Side-chain edits in a minibinder against a PrtN family protein

The target is a pyocin activator PrtN family protein from an unclassified Endozoicomonas.

Target sequence: MDITFALLARYKSPFVALEEVCEDFFKVSPRKTKLLVASGEFPIPVTRTTSSQKAPYLIKVDDLAKYLDECYASSRDEWERVNRLR

Starting minibinder sequence: SPKQQIVLNFFLIASESLMELMRENPSSEETLRNVRSFIEMEAEVPGMPEEKTEELRAVFEEEEARYARRRAGSGESQ

Structure prediction before any mutation:
């Protein structure tokens, strides 16, 4: 999968820190990101490697790729509808 | 839209990472196949600056030529 490959090329791991993903793609602060996770509003499953409150939240690259695929498809559908209505 | 912006951000940042990957190591056939597919997807991203896609394409084409030279040299081995 093209998106999965590109993500692995960047992060060099099957897991990536939530903070890094948000800075890269969502352009939201780490503070706002944690609020979204706490409220259940973050659109990608997050996990922690330990029960420590200081352990970083992680995102599985496969789950991130799936979300980005959905965003890509949605973006293309929206563009096609706008251009067909012209 | 927020999803369109996320997609744009992803392709911009991932393009830089793929160019770095290709510059750091001789590219495998698998890498070239994946980058080619990625370029095709990037070209269809609404709002993507054309020069960004062309920048990645230029690096890819150079690596494709390098791969072809490596195969030709290997097939000519004595």
């Amino acid at each position: 999968m093209d998106i999965t490959f590109a993500l692995l090329a960047r992060y060099k791991s099957p897991f990536v820190a939530l903070e890094e993903v948000c800075e890269d793609f969502f352009k939201v602060s780490p503070r706002k990101t944690k609020l979204l996770v706490a409220s259940g509003e973050f659109p990608i499953p997050v996990t922690r490697t330990t029960s420590s409150q200081k352990a970083p939240y992680l995102i599985k690259v496969d789950d991130l790729a799936k979300y980005l695929d959905e965003c890509y498809a949605s973006s293309r559908d929206e563009w096609e509808r706008v251009n067909r209505l012209r | 839209s927020p999803k369109q912006q996320i997609v744009l951000n992803f392709f911009l940042i991932a393009s830089e990472s793929l160019m770095e990957l290709m510059r750091e190591n001789p590219s495998s056939e698998e890498t070239l196949r994946n980058v080619r597919s990625f370029i095709e997807m990037e070209a269809e991203v609404p709002g993507m600056p054309e020069e960004k896609t062309e920048e990645l394409r230029a690096v890819f084409e150079e690596e494709e030529a390098r791969y072809a030279r490596r195969r030709a040299g290997s097939g000519e081995s004595q």

All structures and changes in binding described here are computed predictions, not measurements.

The first variant carries T31→E in the binder's second helix, where the threonine rests against target F5. The modelled interface is essentially unchanged, and the starting design remains the incumbent, the best design so far. Glutamate still meets F5, as binder V35 now does, which suggests that this contact does not specifically need threonine.

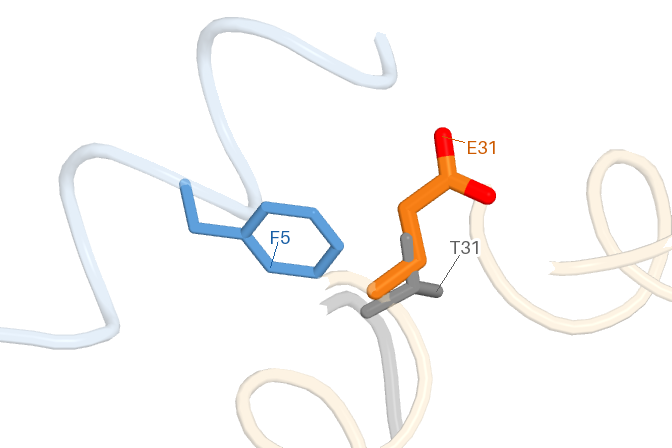
T31→E beside target F5, with the old side chain in gray, the new one in orange and target residues in blue. In every panel, a dashed line is a polar contact in that particular model; some don't hold up in repeat predictions, and the text doesn't count them.

The edit V7→F, in the first helix, replaces a valine that lies against target C71 and Y72. The modelled interface holds level, and valine stays. The ring keeps both partners and also reaches target L68, but binder F11 loses target Y72 and binder S17 loses its hydrogen bond to target R10. Gains and losses may roughly cancel.

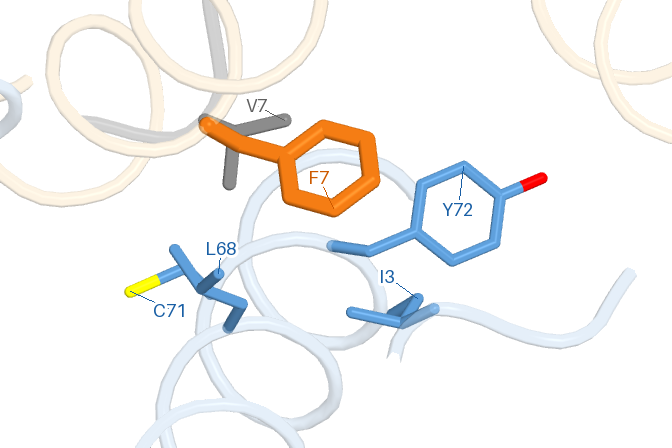
V7→F with target I3, L68, C71 and Y72.

In the second helix, E44→Q neutralizes a glutamate that engages target R76 through packing, a salt bridge and a backbone hydrogen bond. No appreciable change in the modelled interface follows, and the edit is set aside. Glutamine keeps the packing and the backbone bond, so the lost salt bridge appears to contribute little.

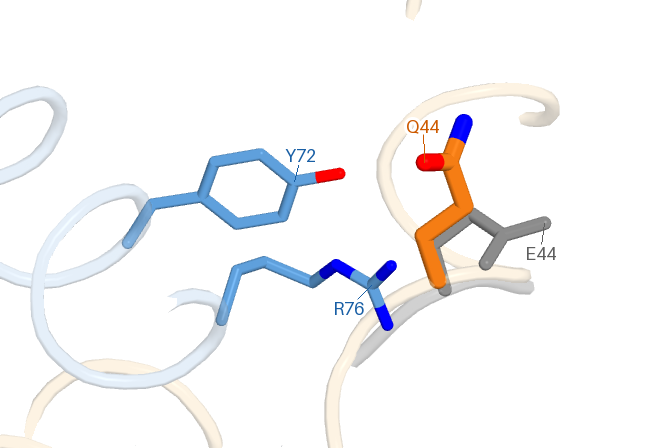
E44→Q with target Y72 and R76.

With V7→Q, a polar amide takes the place of the valine against target C71 and Y72. The modelled interface is comparable to that of the incumbent, which stands. Glutamine retains only Y72, while several contacts shift elsewhere. Since an aromatic ring is also accepted here, binder position 7 seems fairly permissive.

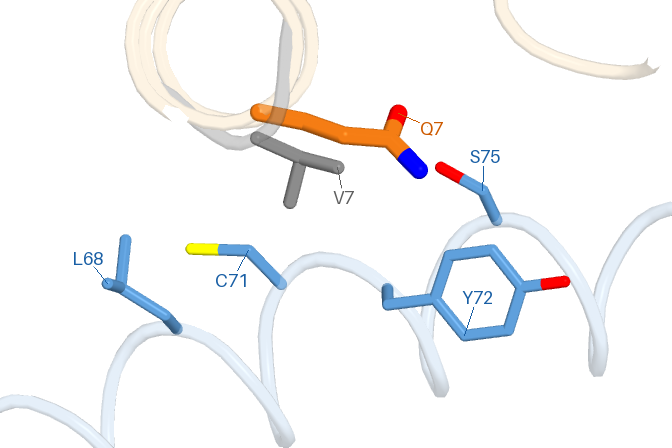
V7→Q with target L68, C71, Y72 and S75.

The next variant, E44→R, reverses the charge of the glutamate paired with target R76. The modelled interface improves, and this design becomes the incumbent. Arginine preserves the packing and backbone hydrogen bond with R76, but puts two positive charges close together where there was a salt bridge. These contacts do not explain the gain, although they agree with the glutamine variant in suggesting that the original ion pair is dispensable.

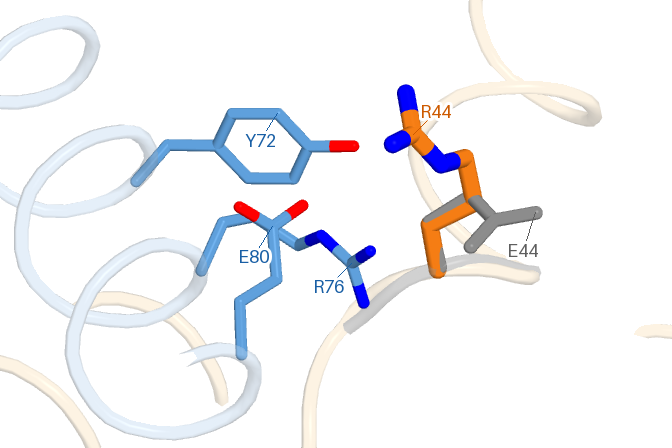
E44→R with target Y72, R76 and E80.

On that background, Q4→A shortens a first-helix glutamine that leans on target S75. This improves the modelled interface, and the edit is carried forward. Alanine only grazes S75, binder I13 loses contact with target F25, and binder R44 now forms a salt bridge with target E80. The benefit may come from that new pair or from alanine's strong tendency to form helix.

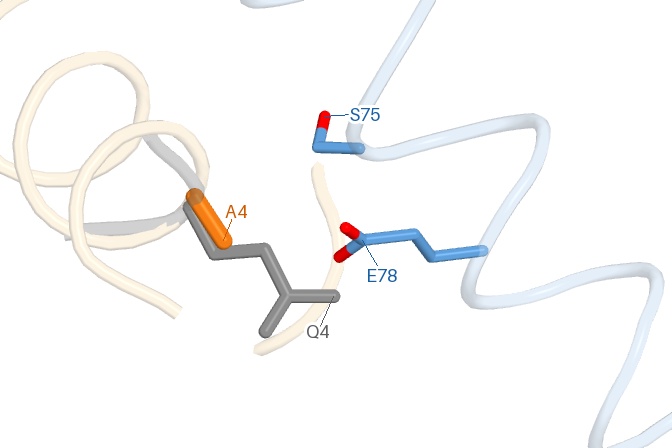
Q4→A with target S75 and E78.

Nearby, I6→R puts a long, charged side chain in place of an isoleucine that packs against target F26. The modelled interface deteriorates sharply, and the edit is dropped. Arginine still touches F26 and adds packing and a hydrogen bond with target Y67, while binder N9 loses its packing against target F25. A plausible reading is that drawing a charge out of water into aromatic surroundings costs more than the hydrogen bond returns.

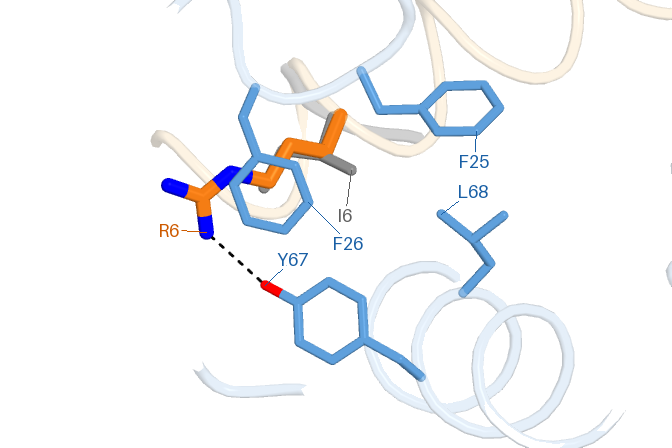
I6→R with target F25, F26, Y67 and L68.

The edit F10→L alters a first-helix phenylalanine seated among target I3, L7, F25 and L68. A large deterioration of the modelled interface follows, so phenylalanine is retained. Leucine keeps I3, F25 and L68 but no longer reaches L7, and the links from binder S17 to target R10 and from binder R44 to target E80, a hydrogen bond and a salt bridge, disappear. The smaller side chain probably underfills this hydrophobic pocket.

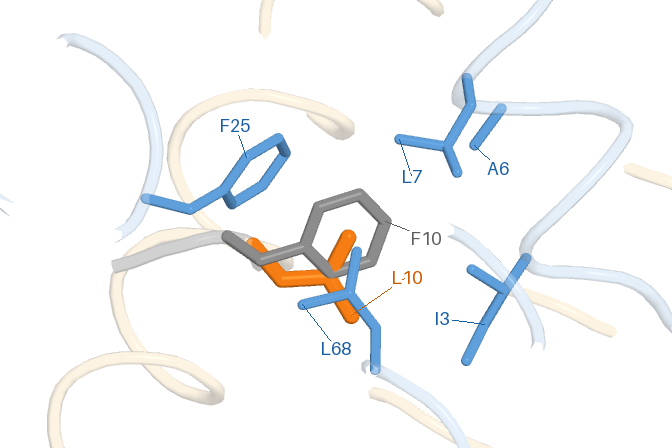
F10→L with target I3, A6, L7, F25 and L68.

In E40→W, a bulky aromatic replaces a second-helix glutamate that only brushes target Y72. The modelled interface neither improves nor deteriorates, leaving the incumbent in place. Tryptophan makes equally little contact with Y72. Binder S37 gains a hydrogen bond to target D2, while binder R44 loses its salt bridge to target E80. The position seems too peripheral for extra bulk to become useful packing.

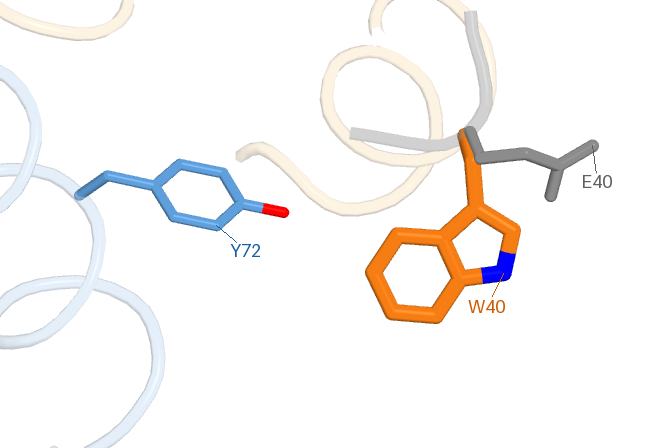
E40→W beside target Y72.

The third helix is the site of T53→V, which exchanges a threonine with no lasting target contact for a nonpolar residue of similar shape. The modelled interface stays much as it was, and the edit is not kept. Valine finds no regular partner either, consistent with a position outside the binding surface.

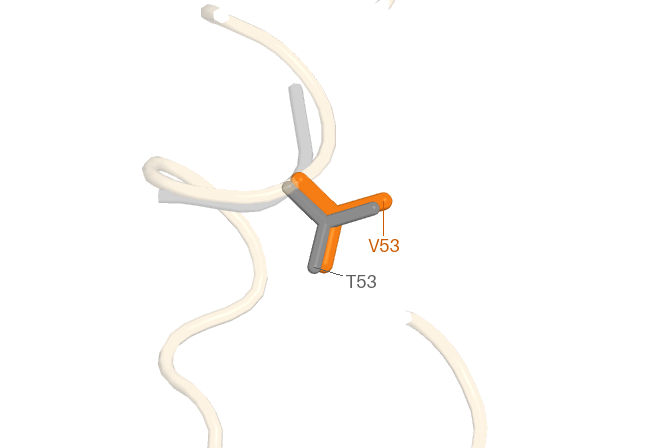
T53→V, with no target residue near enough to be drawn.

With F10→V, a short, branched side chain replaces the ring that contacts target I3, L7, F25 and L68. The modelled interface deteriorates severely, and the incumbent stands. Valine reaches only F25 and L68, and other losses include the contact between binder M41 and target I3. As with leucine, incomplete filling of the pocket is the likely cause.

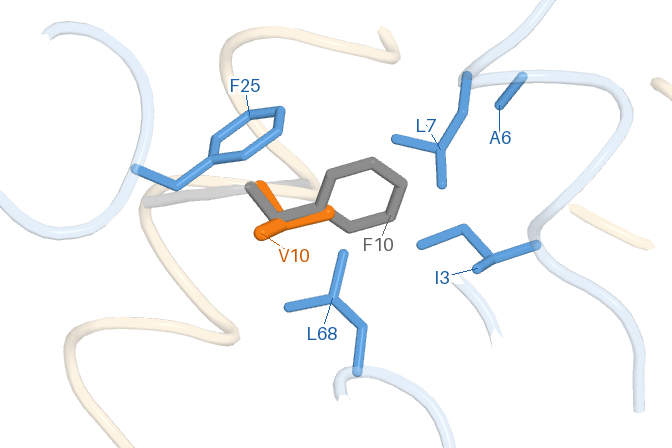
F10→V with target I3, A6, L7, F25 and L68.

The variant F10→I substitutes isoleucine for the same phenylalanine amid target I3, L7, F25 and L68. Here the modelled interface deteriorates greatly, and the edit is discarded. The binder cannot be placed on the target with confidence, so no new contacts can be described. Taken together, the aliphatic replacements suggest that hydrophobicity alone is insufficient and that the pocket favors the size and flat shape of the ring.

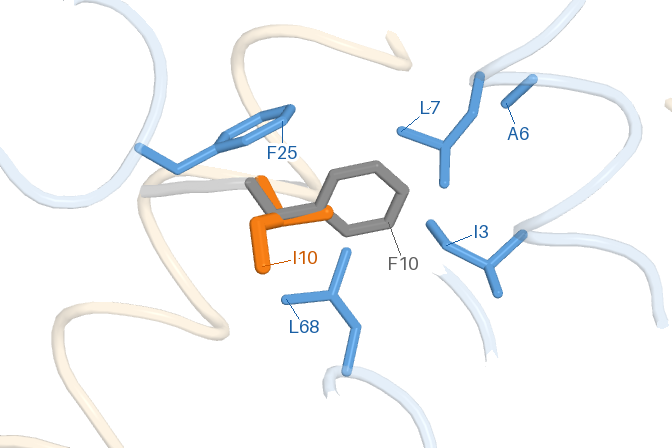
F10→I with target I3, A6, L7, F25 and L68.

One residue earlier, N9→Q lengthens an asparagine that lies against target F25 and K27 and hydrogen-bonds to the backbone of F25. There is little difference in the modelled interface, and asparagine remains. Glutamine keeps the packing but loses the hydrogen bond, while binder I13 regains target F25. Either the bond is worth little, or the recovered packing compensates for it.

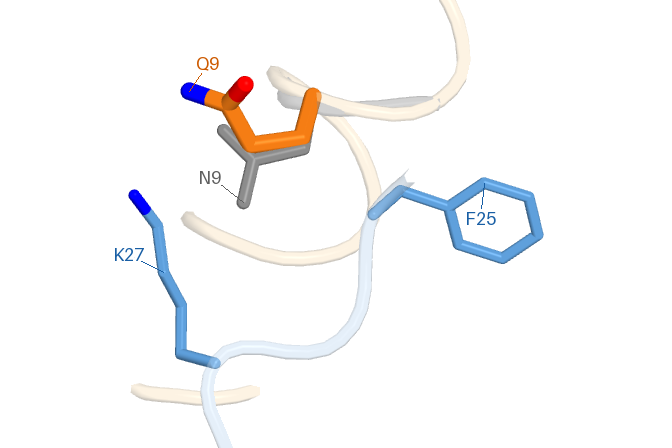
N9→Q with target F25 and K27.

The edit M41→R introduces a positive charge in the second helix, where methionine touches target D2, I3 and Y72 and makes a backbone hydrogen bond to Y72. The modelled interface improves, making this variant the incumbent. Arginine keeps the contacts with I3 and Y72 and forms salt bridges with target D2 and D69. Elsewhere, binder S37 gains a hydrogen bond to target D2, and binder I13 and E30 meet target F25 and F5, respectively. Arginine probably suits the site because its aliphatic stem packs as methionine does, while its charged tip finds acidic partners.

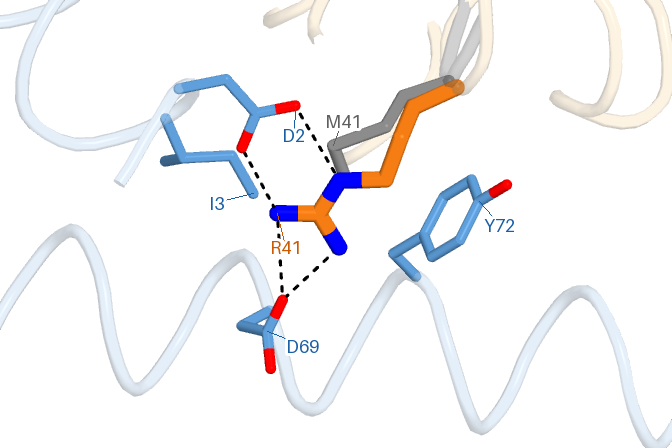
M41→R with target D2, I3, D69 and Y72.

Earlier in that helix, E30→L makes a hydrophobic residue of the glutamate now resting on target F5. The modelled interface is about the same, and the edit is not adopted. Although leucine might seem a natural partner for an aromatic ring, it holds no persistent contact with the target, implying that the glutamate's contact is of minor importance.

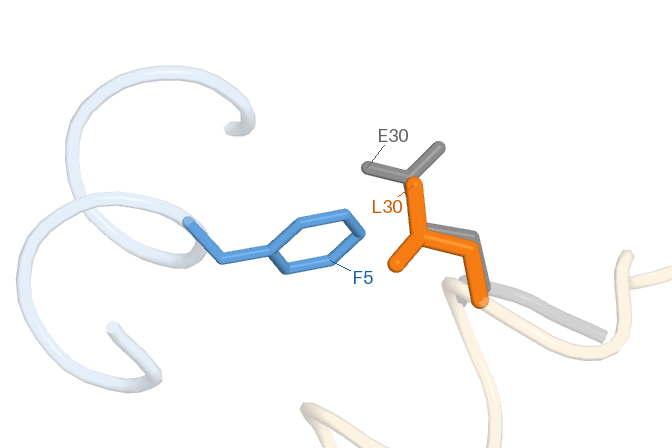
E30→L beside target F5.

Near the binder's amino terminus, K3→M removes the charge from a first-helix lysine that lies along target C71. The modelled interface deteriorates, and lysine is kept. Methionine touches C71 just as lysine does, so the contacts leave the loss unexplained.

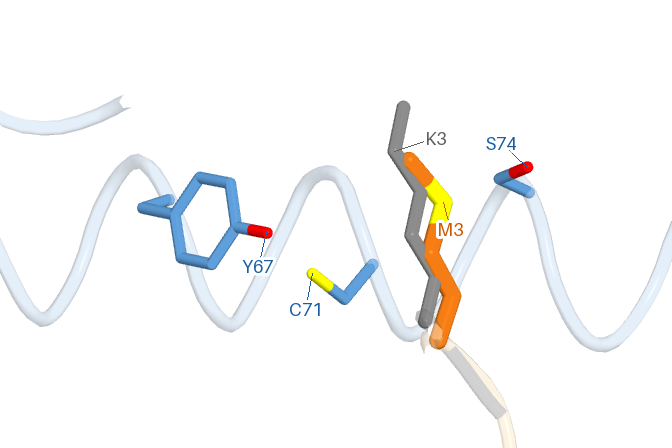
K3→M with target Y67, C71 and S74.

The best design overall is the remaining incumbent, Q4→A + M41→R + E44→R, whose modelled interface is greatly improved over the start and is predicted with confidence.

Final minibinder sequence: SPKAQIVLNFFLIASESLMELMRENPSSEETLRNVRSFIEREARVPGMPEEKTEELRAVFEEEEARYARRRAGSGESQ

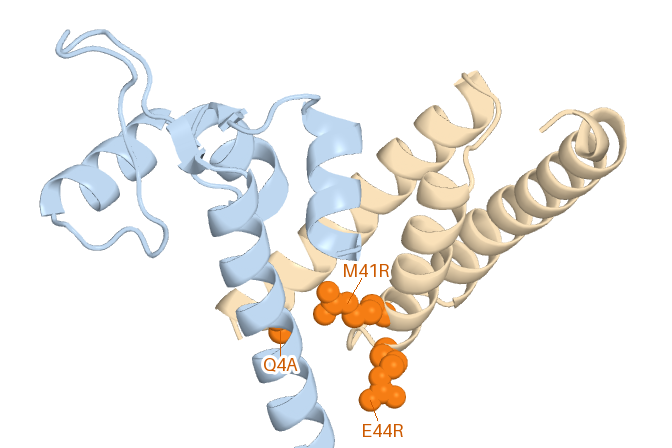
The whole final complex, with the target in pale blue, the binder in pale orange and the side chains that differ from the start as orange spheres.

Against this target, the predictions favor a binder whose first two helices supply a closely fitted hydrophobic center with charged partners beside it. The clearest preference is for phenylalanine at binder position 10, in the pocket formed by target I3, L7, F25 and L68. Nonpolar isoleucine is strongly preferred to arginine at position 6, next to target F26. Arginine is favored at position 41, where it reaches target D2 and D69, and at position 44, where it lies against target R76 and, in the final design, pairs with target E80. Alanine is preferred to glutamine at position 4, and lysine to methionine at position 3, for less certain reasons.

Binder positions 7, 9, 30, 31, 40 and 53 tolerate the edits tried without predicted benefit. Other contacts, such as binder L18 and L21 against target F5 and binder P46 against target W79, are present in the final model but remain untested. What the predictions most strongly disfavor is a smaller aliphatic residue at binder position 10, or a positively charged arginine at position 6 among the target's aromatic rings, even when it brings an extra hydrogen bond.